User: Which surface does this minibinder cover on its target, a resolvase N-terminal domain protein from Lysobacter?

Target: MDPFIIPPTDPREPLRIAMYCQTLWADTDFIGYQKTVITDTLRRCADVPPVLSTYIDNGYCANTQIRPDFQRLLLDVAARKIDVIAVCDWGRLATTDADMGQLLRFFYQHDTLVIECKTTPARLVLLAA

Starting binder: MREVIRATARFVARYPRKHRRLGLIKAYTEEEAAEEIERELERKSKKQLRKIFERAAEMDEEVRRALEEA

Predicted structure:
Amino acid sequence: MDPFIIPPTDPREPLRIAMYCQTLWADTDFIGYQKTVITDTLRRCADVPPVLSTYIDNGYCANTQIRPDFQRLLLDVAARKIDVIAVCDWGRLATTDADMGQLLRFFYQHDTLVIECKTTPARLVLLAA
Amino acid sequence: MREVIRATARFVARYPRKHRRLGLIKAYTEEEAAEEIERELERKSKKQLRKIFERAAEMDEEVRRALEEA
Repeated sequence: MDPFIIPPTDPREPLRIAMYCQTLWADTDFIGYQKTVITDTLRRCADVPPVLSTYIDNGYCANTQIRPDFQRLLLDVAARKIDVIAVCDWGRLATTDADMGQLLRFFYQHDTLVIECKTTPARLVLLAA
Repeated sequence: MREVIRATARFVARYPRKHRRLGLIKAYTEEEAAEEIERELERKSKKQLRKIFERAAEMDEEVRRALEEA
């Protein structure tokens, strides 16, 4: 039993999953592709459908803080509203290993996991090297 | 190397319920999850492991100490 349960938990309580999609250049087809990859993967994995929240930065570089929905995602993570961040691949979140490491530190500090869904099965980004 | 793998697996295994719900592991307990993650890490190349260990060492003291002693 996890001694820090509030809320504990019914093990079947839905995960709160943030679907994050990003493109460097505006491309609604590529955003749609990323959504499909993520939702297909989550459908195959979940025995209880997750609660999905969608965050989209269409035409923003992943190496900057100037990503409106990424900023909103970070605030929601800090507020502990998110259990898992799902991306098609980790390059949607960061362009360097150093930046990804900083993000992972922040996410794990707030009990938030990050998965990439381009592979089958999905992979934990911490272990995707 | 084995000690760094075990430390890293224990760090990652802190969330066994989420891992299970995502299909990443079958284990119910932290200890079982750590064993399952160890097996996954053991299949990775040394280059992959080095990157993973560096990431985990930035987040967890046990991993950092194990990496320094290796």

Reply: It covers hydrophobic strands, an adjoining helix and the target's C-terminal tail, mainly using its first and third helices. All structures and outcomes here are computed, not measured.

User: Binder Leu41 grazes target Leu127, while Lys51 touches Ala129 and forms a salt bridge with Asp97. What about Leu41 to Phe with Lys51 to Pro?

Reply: This variant scores far below its parent, the best design so far, and has no reliable pose. Proline may disrupt helix 3, but either mutation could be responsible.

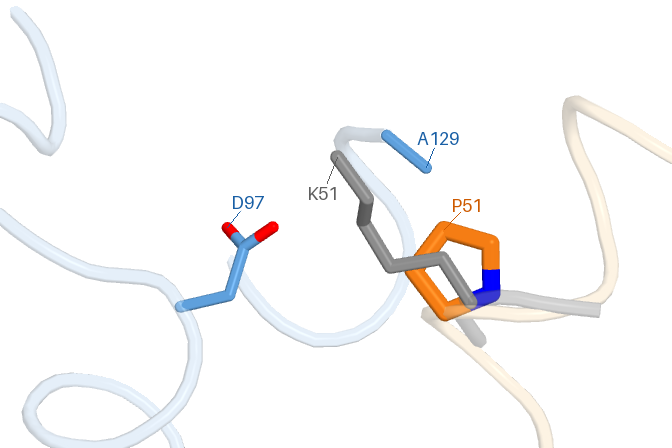
Lys51 to Pro overlaid on the parent's pose, with the old side chain gray, the new orange, and target Asp97 and Ala129 blue. These views use one predicted model apiece and draw its polar contacts as dashes; the text goes by what most predictions agree on, which may be fewer bonds.

User: And Ile37 to Lys with Arg55 to Gln? Ile37 grazes target Leu127; Arg55 pairs with Asp97, touches Leu126 and hydrogen-bonds to the tail's backbone.

Reply: The pair is predicted to impair binding, and placement is uncertain. Losing the charge at 55 may contribute.

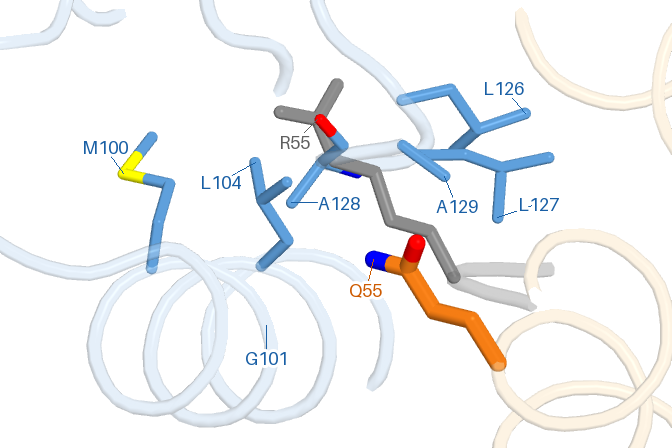
Arg55 to Gln near target Met100, Leu104 and Leu126.

User: Tyr15 to Gly with Ile52 to Tyr? Tyr15 meets target Tyr108, Asp111 and Leu113; Ile52 lies against Leu127 and Ala129.

Reply: This is a far poorer predicted binder, with no dependable pose. Glycine removes a ring and may loosen helix 1, while tyrosine could crowd the tail.

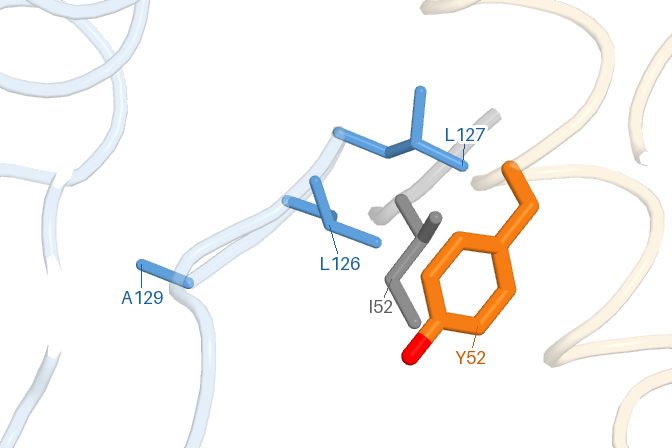
Ile52 to Tyr beside target Leu126, Leu127 and Ala129.

User: Binder Leu22 nestles among target Leu15, Val84 and Ile115. How does Leu22 to Phe fare?

Reply: It is inferior by the score and cannot be placed reliably. The ring may be too bulky for this hydrophobic patch.

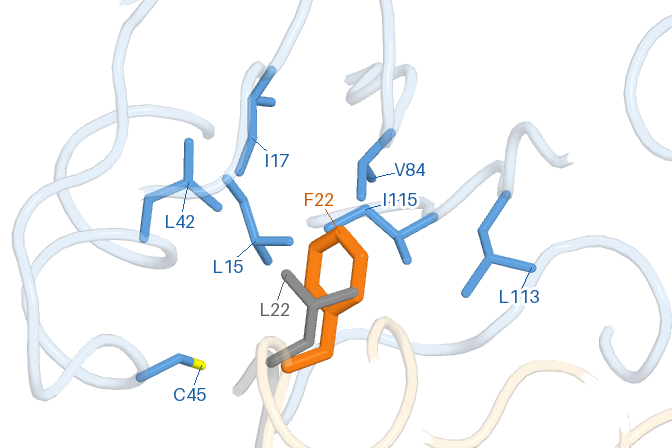
Leu22 to Phe overlaid on the parent's pose, near target Leu15, Val84 and Ile115.

User: Ala56 to Lys, where alanine only brushes target Leu126?

Reply: It scores far below the parent. No clear pose emerges, but a long, charged side chain probably fits badly so near that leucine.

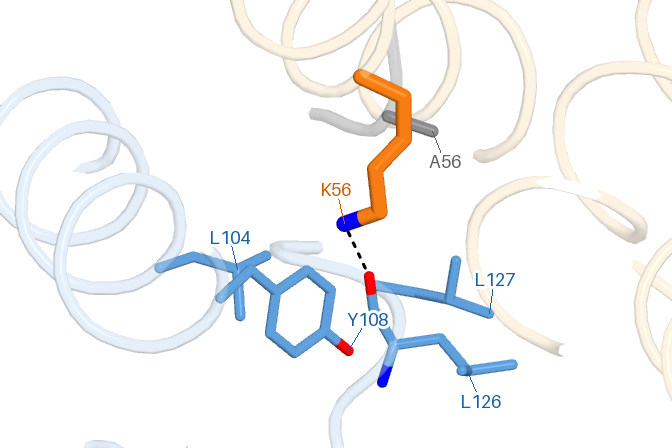
Ala56 to Lys near target Leu104, Tyr108 and Leu126.

User: Lys18 to Leu with Arg55 to Ile? Lys18 engages target Asp83, Leu113 and the Asp111 backbone; Arg55 holds Asp97 and the tail.

Reply: The result is a poorer predicted binder. Leu18 meets target Leu15 and Leu113, and Ile55 meets Gly101, Leu104, Arg105 and Leu126. That packing apparently cannot replace the lost salt bridges and hydrogen bonds.

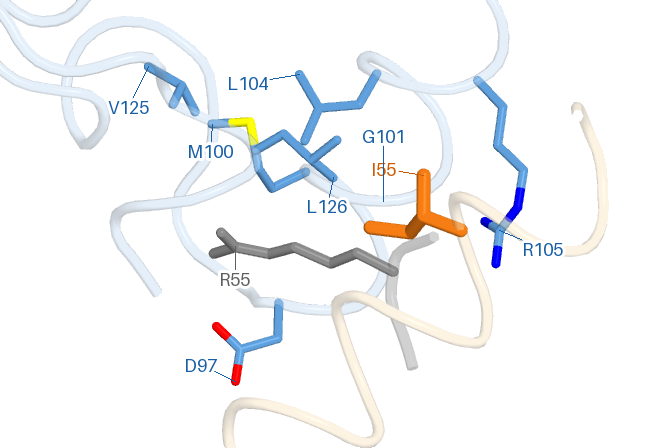
Arg55 to Ile among target Asp97, Gly101, Leu104 and Leu126.

User: Binder Arg17 rests on target Pro11. What does Arg17 to Glu do?

Reply: It scores about level with the parent, which stays. Glu17 still touches Pro11 and, although nearby contacts shift, charge seems unimportant here.

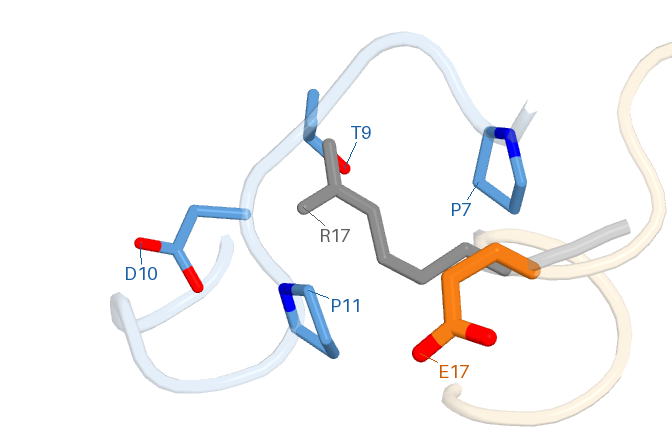
Arg17 to Glu near target Asp10 and Pro11.

User: His19 to Ala with Arg55 to Lys? His19 skims target Leu113 and Leu124; Arg55 links Asp97 to the backbone of Val125, Leu126 and Ala128.

Reply: This variant is far superior by the score and becomes the parent. Lys55 keeps target Asp97, Leu126 and the Ala128 hydrogen bond, adding packing against Met100 and Gly101. Binder Lys18 gains a salt bridge to Asp111. Lysine may fit better between the target's helix and tail, though Ala19 could share the credit.

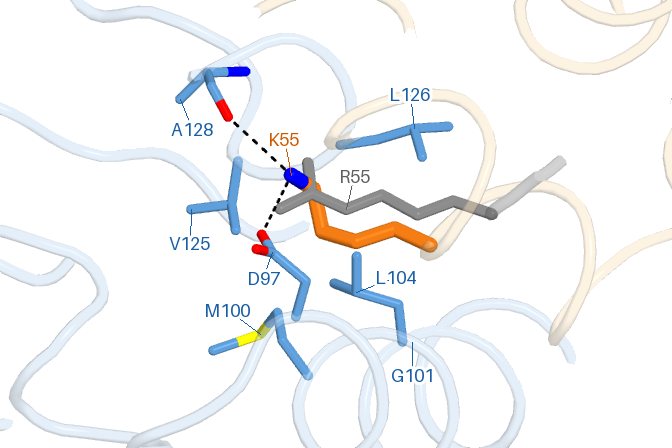
Arg55 to Lys among target Asp97, Met100, Gly101 and Ala128.

User: Arg21 to Trp with Gly23 to Trp? Arg21 contacts target Leu15, Asp47 and the Glu13 backbone; Gly23 just reaches Cys45.

Reply: Together they are predicted to impair binding severely, leaving no trustworthy pose. Arginine's polar contacts may be missed, and the binder's loop may need glycine's flexibility.

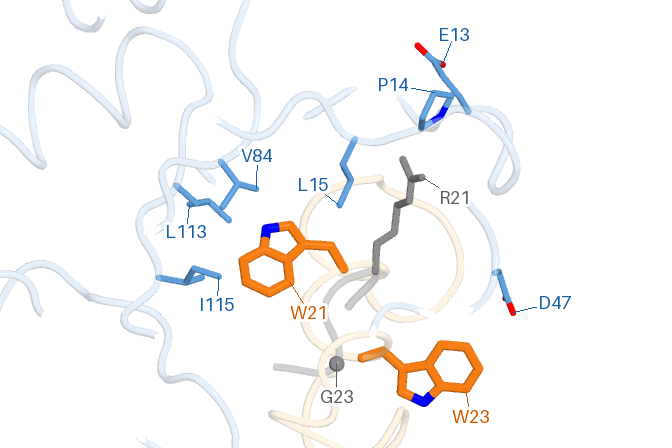
Arg21 to Trp and Gly23 to Trp near target Glu13, Leu15 and Asp47.

User: Val12 to Ile with Ile52 to His? Val12 touches target Leu126 and Leu127; Ile52 touches Leu127 and Ala129.

Reply: The variant scores far below the parent, its placement unresolved. Polar histidine may suit the hydrophobic tail poorly, though its effect is not isolated.

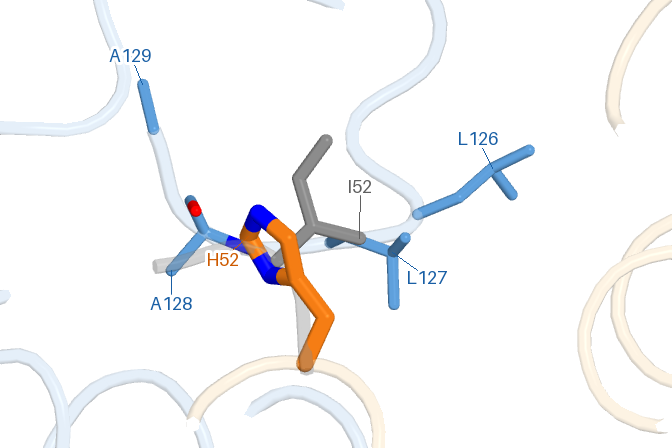
Ile52 to His beside target Leu127 and Ala129.

User: Leu22 to Asn with Leu41 to Phe? Leu22 sits against target Leu15, Ala46, Val84 and Ile115; Leu41 grazes Leu127.

Reply: It is a much poorer predicted binder, without a convincing pose. Burying an amide among nonpolar residues is probably costly, and Phe41 may also contribute.

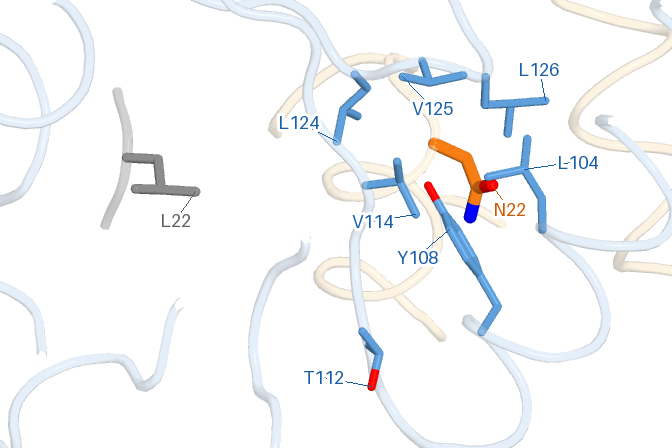
Leu22 to Asn overlaid on the parent's pose, with target Tyr108, Val114 and Leu124.

User: What about Lys55 to Gln alone? The lysine pairs with target Asp97 and contacts Met100, Gly101, Leu126 and Ala128.

Reply: By the score it is far inferior. Gln55 only skims the site, losing the salt bridge and backbone hydrogen bond. Binder Lys51 pairs with Asp97 instead, which suggests that the charge matters specifically at 55.

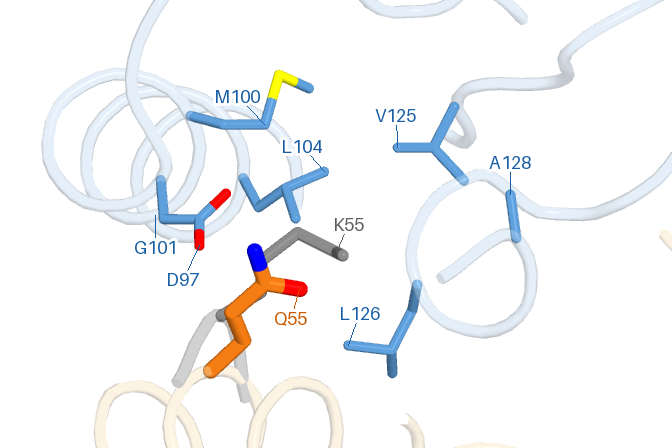
Lys55 to Gln near target Asp97, Met100 and Leu126.

User: Binder Pro16 has no consistent target contact. Pro16 to Tyr?

Reply: This is predicted to improve binding and is carried forward. Tyr16 makes no lasting contact either, so contacts do not explain the gain. Removing proline may steady helix 1.

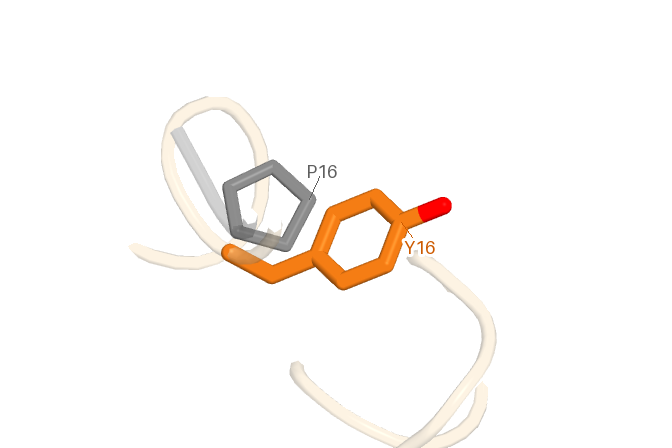
Pro16 to Tyr, with no target residue close enough to draw.

User: Tyr15 to Trp with Leu22 to Ile? Tyr15 now lies against target Tyr108 and Leu113, and Leu22 against target Leu15 and Val84.

Reply: The variant scores above the parent and replaces it. Trp15 keeps both partners, reaches target Phe4 and Ile6, and hydrogen-bonds to Asp111; Ile22 retains Val84. Binder Phe11 and Arg14 also engage the target's N-terminal segment. The larger ring may help gather that segment in, but neither mutation appears alone.

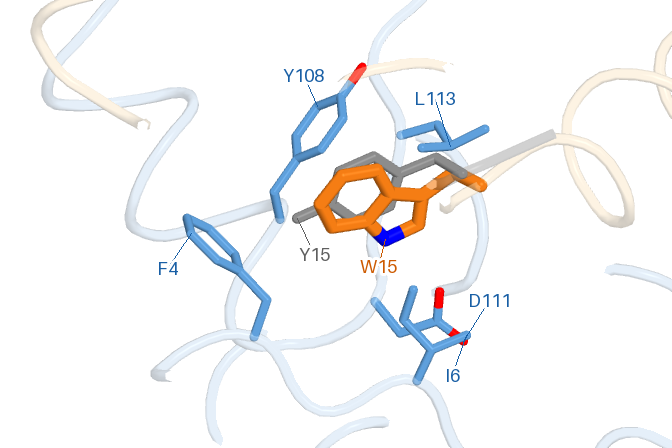
Tyr15 to Trp among target Phe4, Ile6, Tyr108, Asp111 and Leu113.

User: Arg14 to Ile with Lys18 to Phe? Arg14 holds target Asp2 and the Phe4 backbone; Lys18 pairs with Asp83 and Asp111.

Reply: That makes a far poorer predicted binder. Ile14 touches target Phe4, and Phe18 meets Pro7, Leu15, Asp83, Val84 and Leu113. The salt bridges vanish, as does binder Trp15's hydrogen bond, probably leaving the aspartates short of partners.

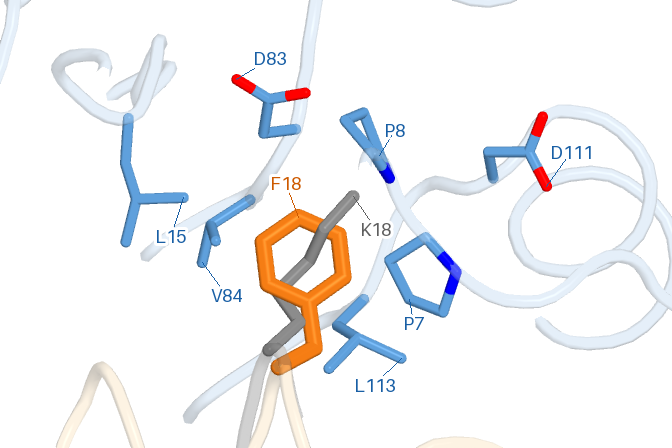
Lys18 to Phe near target Pro7, Asp83 and Asp111.

User: Glu40 to Tyr, where glutamate scarcely reaches target Leu127?

Reply: It scores below the parent. Tyr40 lies against Leu127 and hydrogen-bonds to its backbone, but binder Phe11 and Arg14 release the target's N-terminal segment, which may outweigh that gain.

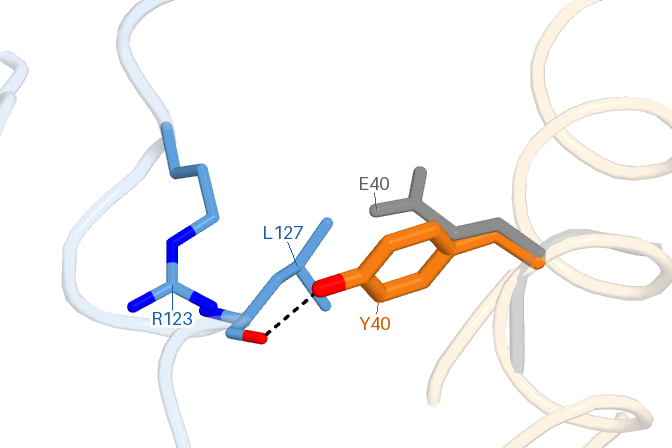
Glu40 to Tyr beside target Arg123 and Leu127.

User: Binder Phe11 contacts target Phe4 and Leu126. What about Phe11 to Asp?

Reply: It is predicted to impair binding greatly. Asp11 hardly reaches Leu126, and binder Arg14 and Trp15 lose their contacts with Phe4. A short, charged side chain seems unable to hold this hydrophobic cluster together.

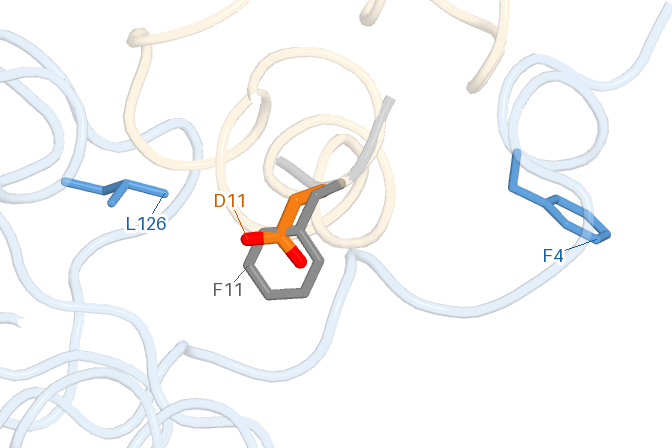
Phe11 to Asp near target Phe4 and Leu126.

User: Which design is best overall?

Reply: The one carrying Tyr15 to Trp, Pro16 to Tyr, His19 to Ala, Leu22 to Ile and Arg55 to Lys. It scores far above the start, with a confidently predicted interface.

Its sequence: MREVIRATARFVARWYRKARRIGLIKAYTEEEAAEEIERELERKSKKQLRKIFEKAAEMDEEVRRALEEA

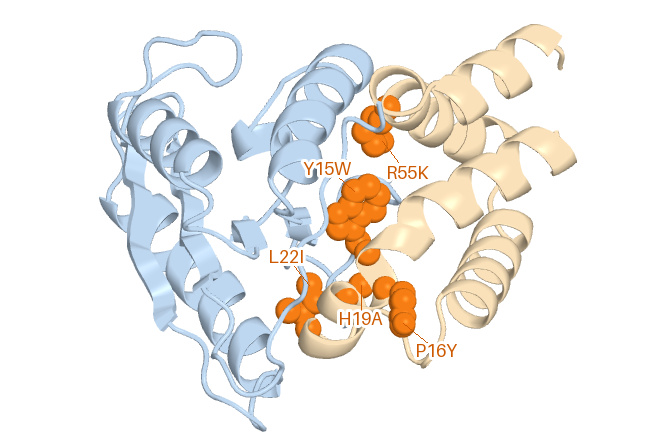
The final complex, with the target pale blue, the binder pale orange and side chains changed from the start as orange spheres.

User: What does this target want from a binder?

Reply: The predictions favor a hydrophobic center flanked by positive charges. On binder helix 1, that means aromatic Phe11 and Trp15 against the target surface formed by Phe4, Tyr108, Leu113 and Leu126, a branched aliphatic residue at 22 against Val84, and tyrosine over proline at 16. On helix 3, nonpolar Ile52 and Met59 cover the target's tail and adjoining helix. Around them, binder Arg14 pairs with target Asp2, Lys18 with Asp83 and Asp111, and Lys55 with Asp97.

Single mutations argue against aspartate at binder position 11, phenylalanine at 22, glutamine at 55, lysine at 56 and tyrosine at 40. Less directly, paired mutations argue against proline in helix 3, polar rings at 52, and trading the positive charges at 14, 18 and 21 for hydrophobic bulk.